The target is a glutaredoxin domain-containing protein from Pentapetalae.

Target sequence: MASSVAINSEPPTSSSSSKAVKELENPYEMVRQMASSNAVVLFSMSGCCMCTVAKRLLFGLGVGPTIIEVDHHSSGPDIQAVLFQISSDGQQPVPAIFVGGKFLGGIETLMACHINGTLVPLLKDAGALWL

Starting minibinder: NKKEMLKKNARVLLKQYKKYRKSPEFRELFRDIVEVFKEHFKKFLEEDGDDEELFELFFFFKFFLYFLNN

The predicted pose of the binder on its target:
């Protein structure tokens, strides 16, 4: 008995007419490129206490992250929107920490990784620490 | 609003404290965190001394750091 119904009548919109606009202006691709710019990248906002905490934690480990101040960046609103989406349960887009170009998490994840002893190995694997 | 973000972050810190208070690693990290919060609270209290919740949070973290060091 093979009564499988193949009535998927929602083909994707034709992509041949508007795909030429997908360049470096894609907010997700922009954030990905920024996040890959260093072994550790920290997205931050001025006046954010938890961003300062993240900076101090990383500096205390001997890590010099590339710090992107979202509220001073010309593409800040687009960056913030992307960060908000990738922090799926977070209400705050910053701090957002990337290690080796991969999203680690926000302040809660950073603290958890530090406390459980997994952060230093992650930083070493990304080349942020040279022991 | 930077002041409201500070209050929100302080509440998050209190939740983290409750979760990790028995961890020696957290206690050392917490000292640094409290110093950061104290400096930010001090700055906003100098600019807006009427905010009672911010004032209460500042004194909580100030006294708590004192007890951790003694």
């Amino acid at each position: 008995m093979a009564s499988s119904v193949a009535i998927n009548s929602e083909p994707p919109t034709s992509s041949s007419s508007s795909k030429a606009v997908k360049e470096l202006e894609n907010p997700y691709e922009m954030v990905r490129q920024m996040a890959s710019s260093n072994a550790v990248v920290l997205f931050s906002m001025s006046g954010c206490c938890m961003c300062t905490v993240a900076k101090r934690l990383l500096f205390g480990l001997g890590v010099g992250p590339t710090i992107i101040e979202v509220d001073h960046h010309s593409s800040g609103p687009d960056i913030q929107a992307v960060l908000f989406q990738i922090s799926s349960d977070g209400q705050q887009p910053v701090p957002a920490i990337f290690v080796g170009g991969k999203f680690l998490g926000g302040i809660e994840t950073l603290m958890a990784c530090h406390i459980n002893g997994t952060l230093v190995p992650l930083l070493k694997d990304a080349g942020a620490l040279w022991l | 609003n930077k002041k409201e973000m500070l209050k929100k972050n302080a509440r998050v810190l209190l939740k983290q404290y409750k979760k990790y208070r028995k961890s020696p690693e957290f206690r050392e990290l917490f000292r640094d965190i409290v110093e950061v919060f104290k400096e930010h609270f001090k700055k906003f209290l100098e600019e807006d001394g009427d905010d009672e919740e911010l004032f209460e949070l500042f004194f909580f973290f100030k006294f708590f750091l004192y007890f951790l060091n003694n």

Every structure here is computed, and every outcome reflects how a prediction model rates the interface, not a measurement.

The first mutant changes binder Asn9 to His and His40 to Phe, and it comes out ahead of the starting design in the prediction. On helix 1, position 9 still touches target Met50 but loses a hydrogen bond to Gln92. On helix 2, His40 reached only target Cys49, whereas Phe40 covers Gly47, Cys48, Cys49 and Thr52. That broader nonpolar contact may outweigh the lost bond, though neither mutation is tested alone. This becomes the current lead.

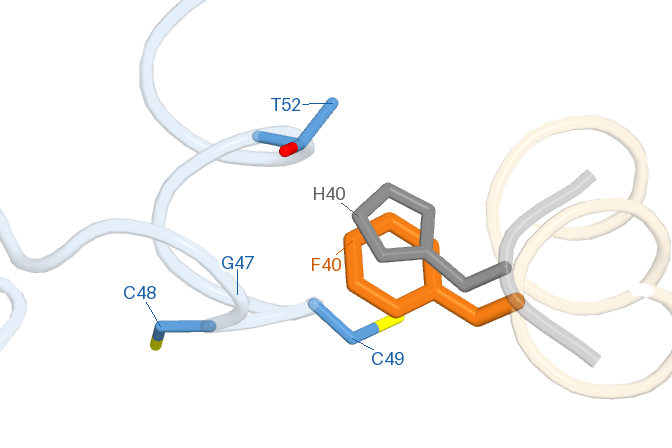
His40 to Phe, with the old side chain gray, the new one orange, and target Gly47, Cys48, Cys49 and Thr52 blue. Only one of the repeated predictions is pictured each time, with dashes for its possible hydrogen bonds; some don't hold up in repeat predictions, and the text doesn't count them.

Changing the lead's Ser23 to Trp and Phe40 to Val puts the design far behind. Ser23, in a loop, only grazed target Ile115, while Phe40 covered the patch around Cys49. The mutant cannot be placed reliably. Valine may be too short for that patch, or tryptophan too bulky for the loop.

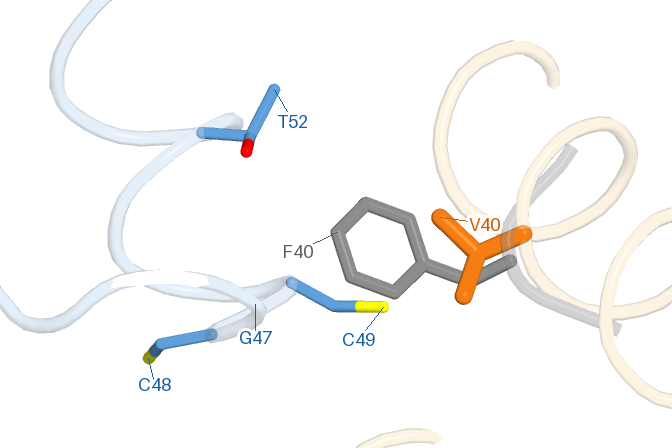
Phe40 to Val beside target Gly47, Cys48, Cys49 and Thr52.

Ser23 to Pro with Phe37 to His also falls far behind, leaving no trustworthy binding mode. In the starting design, Phe37 on helix 2 rests against target Cys49 and Met50. Those sulfur-containing side chains may suit phenylalanine better than the more polar histidine, and proline could also distort the binder's loop.

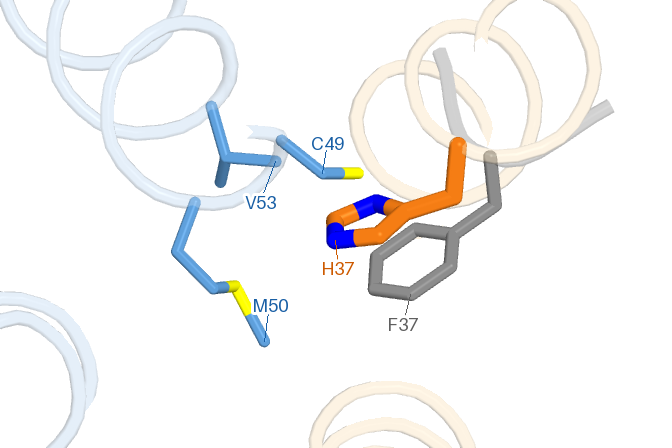
Phe37 to His, overlaid on the lead's pose, with target Cys49, Met50 and Val53.

With Asp32 to Ile and Ile33 to Gly, both on helix 2, the prediction moves ahead. Asp32 only brushed target Arg56, but Ile32 lies against Val53, Arg56 and Leu57, a plausible home for a hydrophobic side chain. Gly33 gives up isoleucine's contact with target Val53. The binder shifts, bringing its Glu25, Glu28 and Leu29 to target His114, while helix 1 loses contacts with Cys49 and Met50. Both mutations carry forward.

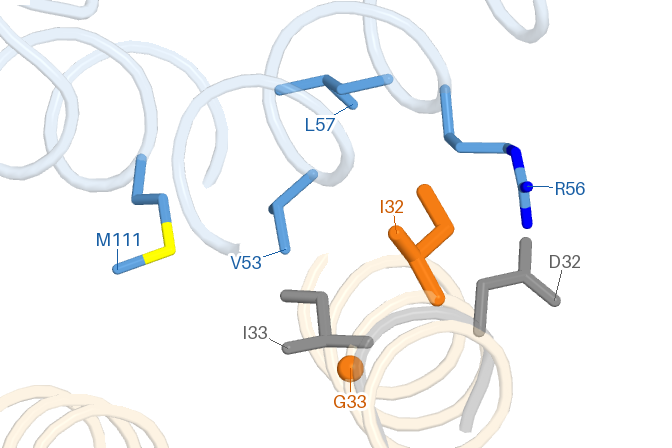
Asp32 to Ile and Ile33 to Gly near target Val53, Arg56, Leu57 and Met111.

Next, Val36 to Gln plus Phe67 to Tyr lands far behind the current lead. Val36 on helix 2 sat against target Cys49, Thr52 and Val53, and Phe67 on helix 3 against Glu108, Met111, Ala112 and Ile115. Both replacements add polar groups that could be costly to bury, but the modelled complex is too uncertain to check this.

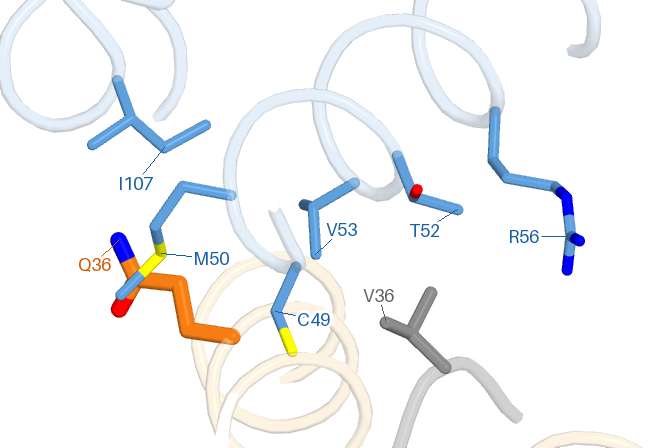
Val36 to Gln, superimposed on the lead's pose, among target residues including Cys49, Thr52, Val53 and Arg56.

Combining Ile32 to Ala with Phe40 to Gly leaves the mutant far behind, without a dependable docking position. The pair strips away side chains that covered target Val53, Arg56 and Leu57 and the patch around Cys49. Lost packing is a likely cause, and glycine may also loosen helix 2.

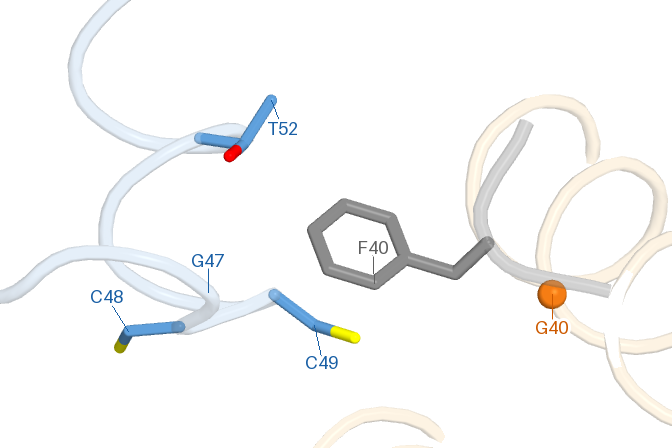
Phe40 to Gly, laid onto the lead's pose, with target Gly47, Cys48, Cys49 and Thr52.

The mutant carrying Glu28 to Arg and Phe60 to Leu trails by a wide margin. Glu28 on helix 2 hydrogen-bonded to target His114, and Phe60 on helix 3 touched Cys49, Met50 and Val53. Arginine cannot accept a hydrogen bond as glutamate does, and leucine offers less surface, but with the binder's placement unresolved, either could be responsible.

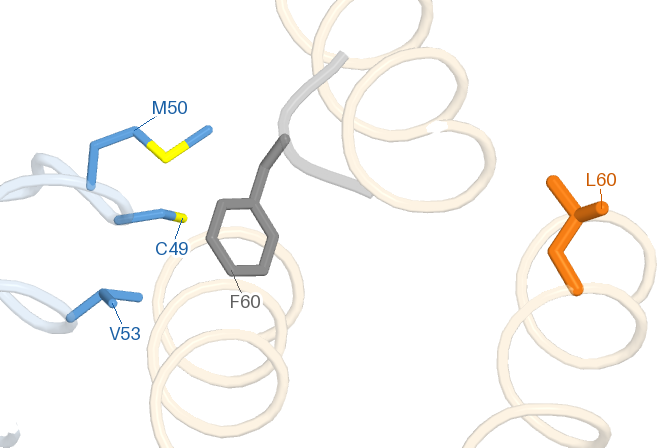
Phe60 to Leu, overlaid on the lead's pose, near target Cys49, Met50 and Val53.

Phe60 to Gln together with Phe67 to Pro comes out about level, so the lead stays. Gln60 keeps only target Cys49, adding a hydrogen bond to its backbone, and Pro67 makes no lasting contact. Meanwhile binder Phe61 picks up target Cys49 and Met50, and binder Phe26 reaches Ile115. These other rings may compensate for the ones removed.

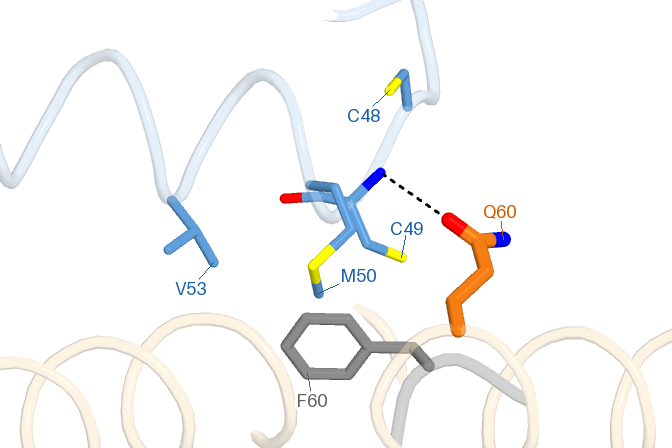
Phe60 to Gln beside target Cys48, Cys49, Met50 and Val53.

On its own, Ile32 to Trp sends the prediction far behind, and no convincing complex emerges. Isoleucine fitted against target Val53, Arg56 and Leu57. Since tryptophan is also hydrophobic, its size or shape is the likelier problem.

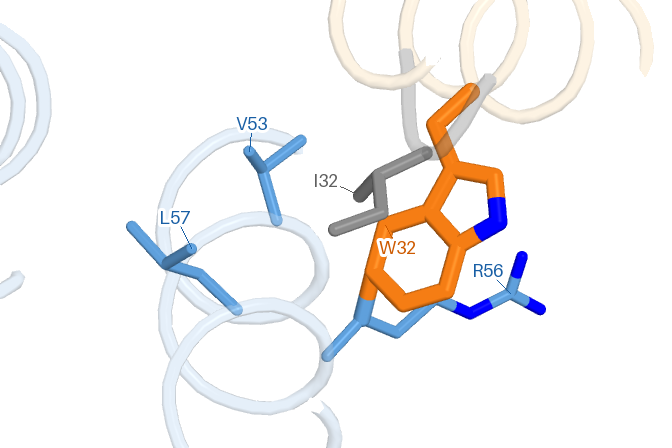
Ile32 to Trp with target Val53, Arg56 and Leu57.

Another single mutation, Gln16 to Phe on helix 1, comes out far ahead and becomes the current lead. Glutamine had no consistent partner, whereas the ring lies against target Glu108, Met111, Ala112 and Ile115, probably burying a largely nonpolar patch. The binder repositions: its Met5 gains target Cys48 and Cys49, and its His9 gains Cys49. In exchange, binder Glu25 and Glu28 leave target His114, and binder Ile32 leaves Leu57.

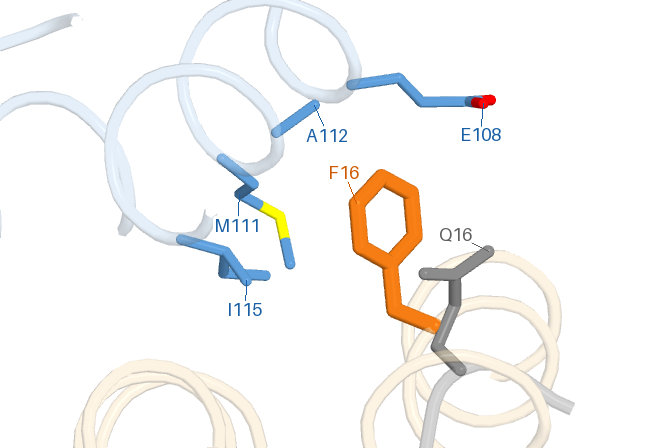
Gln16 to Phe, with the old binder laid onto the new pose, beside target Glu108, Met111, Ala112 and Ile115.

Pairing Glu25 to Ala with Phe60 to Leu puts the design ahead again, and both are kept. Position 25 on helix 2 only skims target His114 and Ile115 before and after, and position 60 has no stable contact either way, so the contacts do not explain the gain. Unlike in the earlier leucine mutant, Phe60 is already off the interface when replaced.

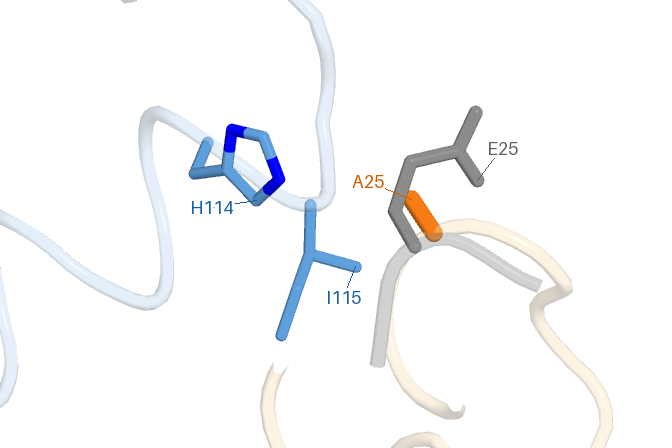
Glu25 to Ala near target His114 and Ile115.

His9 to Tyr and Phe16 to Glu together finish far behind the new lead. Position 9 loses target Cys49 and Met50, and position 16 loses its whole patch. The binder shifts, with helix 2 gaining target His114 as binder Met5 and Val12 shed contacts. A negative charge plausibly fits poorly on a nonpolar surface beside target Glu108, though the tyrosine may contribute.

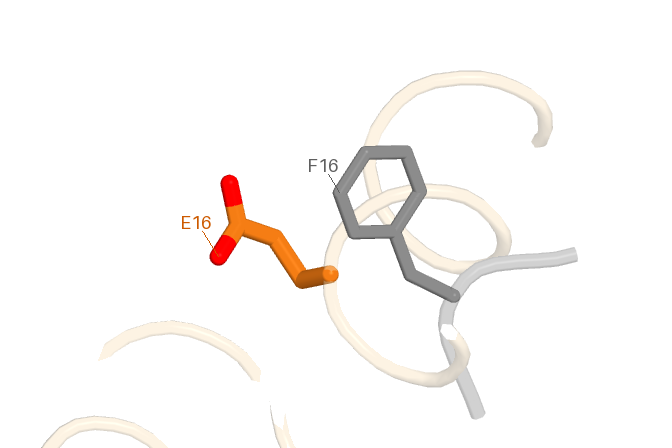
Phe16 to Glu, with the old binder laid onto the new pose and no target residue close enough to draw.

The prediction places Lys15 to Arg with Val36 to Thr behind the lead. On helix 1, Arg15 retains the salt bridge to target Glu108 but not lysine's packing there. Thr36 still touches target Cys49, Thr52 and Val53, and trades packing against Arg56 for a hydrogen bond. Despite new contacts elsewhere, binder Phe16 loses target Glu108 and Ala112, and binder Phe26 loses Ile115, which may cost more than the bond repays.

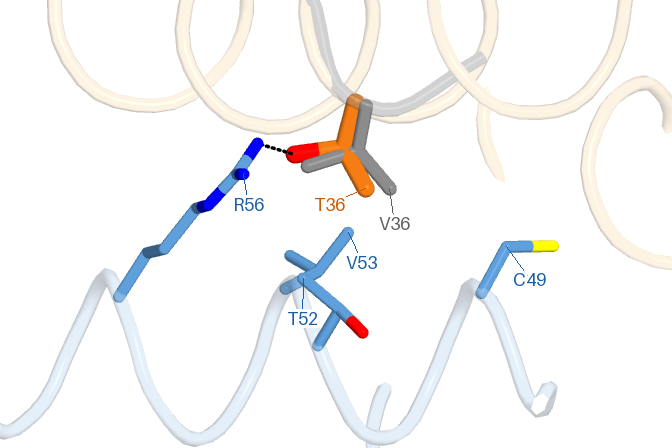
Val36 to Thr among target Cys49, Thr52, Val53 and Arg56.

Val12 to Ile plus Leu57 to Gln, both in the binder, also comes out behind. Position 12 on helix 1 keeps target Met50 and Glu108 but loses Met111, while binder Leu29 gains His114. Binder position 57, on helix 3, has no regular target contact in either form. Isoleucine may fit less neatly, or glutamine may disturb the binder's own fold.

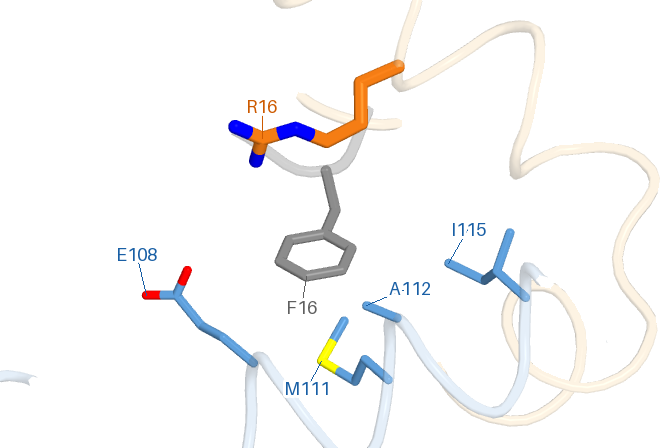
Val12 to Ile with target Met50, Ile107, Glu108 and Met111.

Mutating Ser23 to Gln and Phe40 to Tyr drops the design behind the lead. Gln23 settles against target Ile115, and Tyr40 keeps the ring's contacts while adding a hydrogen bond to Thr52. However, binder Val12, Phe26 and Ile32 lose target Glu108, Ile115 and Arg56 respectively, so the local gains may come at the expense of overall fit.

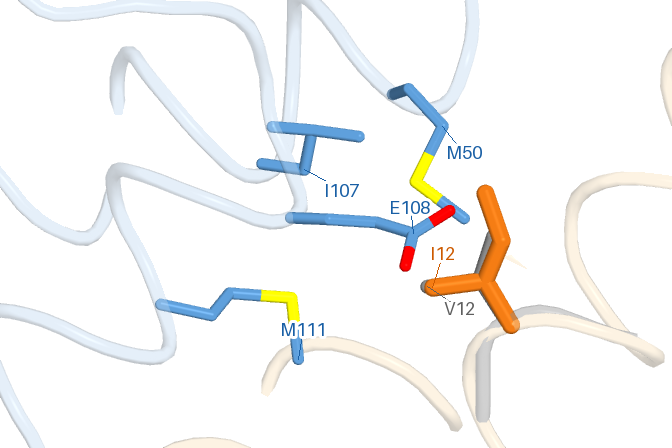
Val12 to Ile with target Met50, Ile107, Glu108 and Met111.



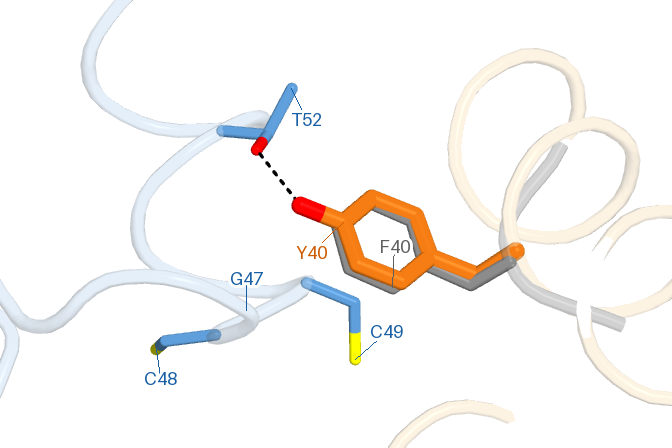
Phe40 to Tyr beside target Gly47, Cys48, Cys49 and Thr52.

The best design overall carries Asn9 to His, Gln16 to Phe, Glu25 to Ala, Asp32 to Ile, Ile33 to Gly, His40 to Phe and Phe60 to Leu. It comes out far ahead of the start, with a confidently predicted interface.

Final sequence: NKKEMLKKHARVLLKFYKKYRKSPAFRELFRIGVEVFKEFFKKFLEEDGDDEELFELFFLFKFFLYFLNN

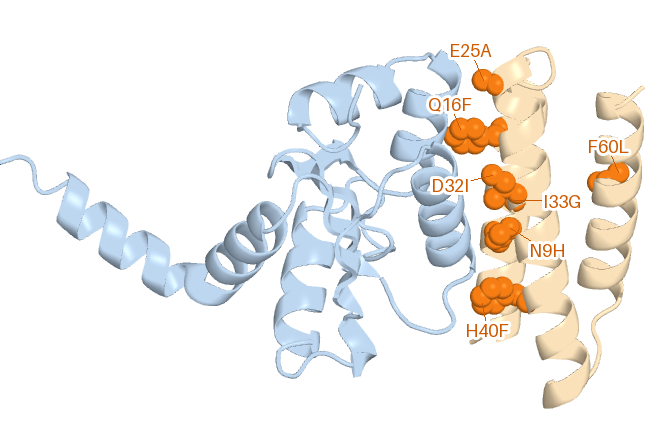
The final complex, with the target pale blue, the binder pale orange and side chains that differ from the start as orange spheres.

Against this target, the predictions favor a mostly nonpolar face built from binder helices 1 and 2. The clearest preference is phenylalanine at 16, against target Glu108, Met111, Ala112 and Ile115. Binder Phe40 covers target Gly47 to Cys49 and Thr52, with binder Met5 and His9 also meeting Cys49. Aliphatic binder residues fill the space between: Val12 on target Met50 and Met111, Leu29 on Leu57, Met111 and Ile115, and Ile32 and Val36 on Val53 and Arg56. Binder Tyr20 and Phe26 add rings against target Ile115, while binder Lys15 and Glu39 form salt bridges to target Glu108 and Arg56 respectively.

The predictions argue against tryptophan at binder position 32. Less firmly, because the mutations come in pairs, they disfavor charge at 16, small residues at 40 and polar ones at 36. They also suggest avoiding extra hydrogen bonds that come at the price of packing elsewhere.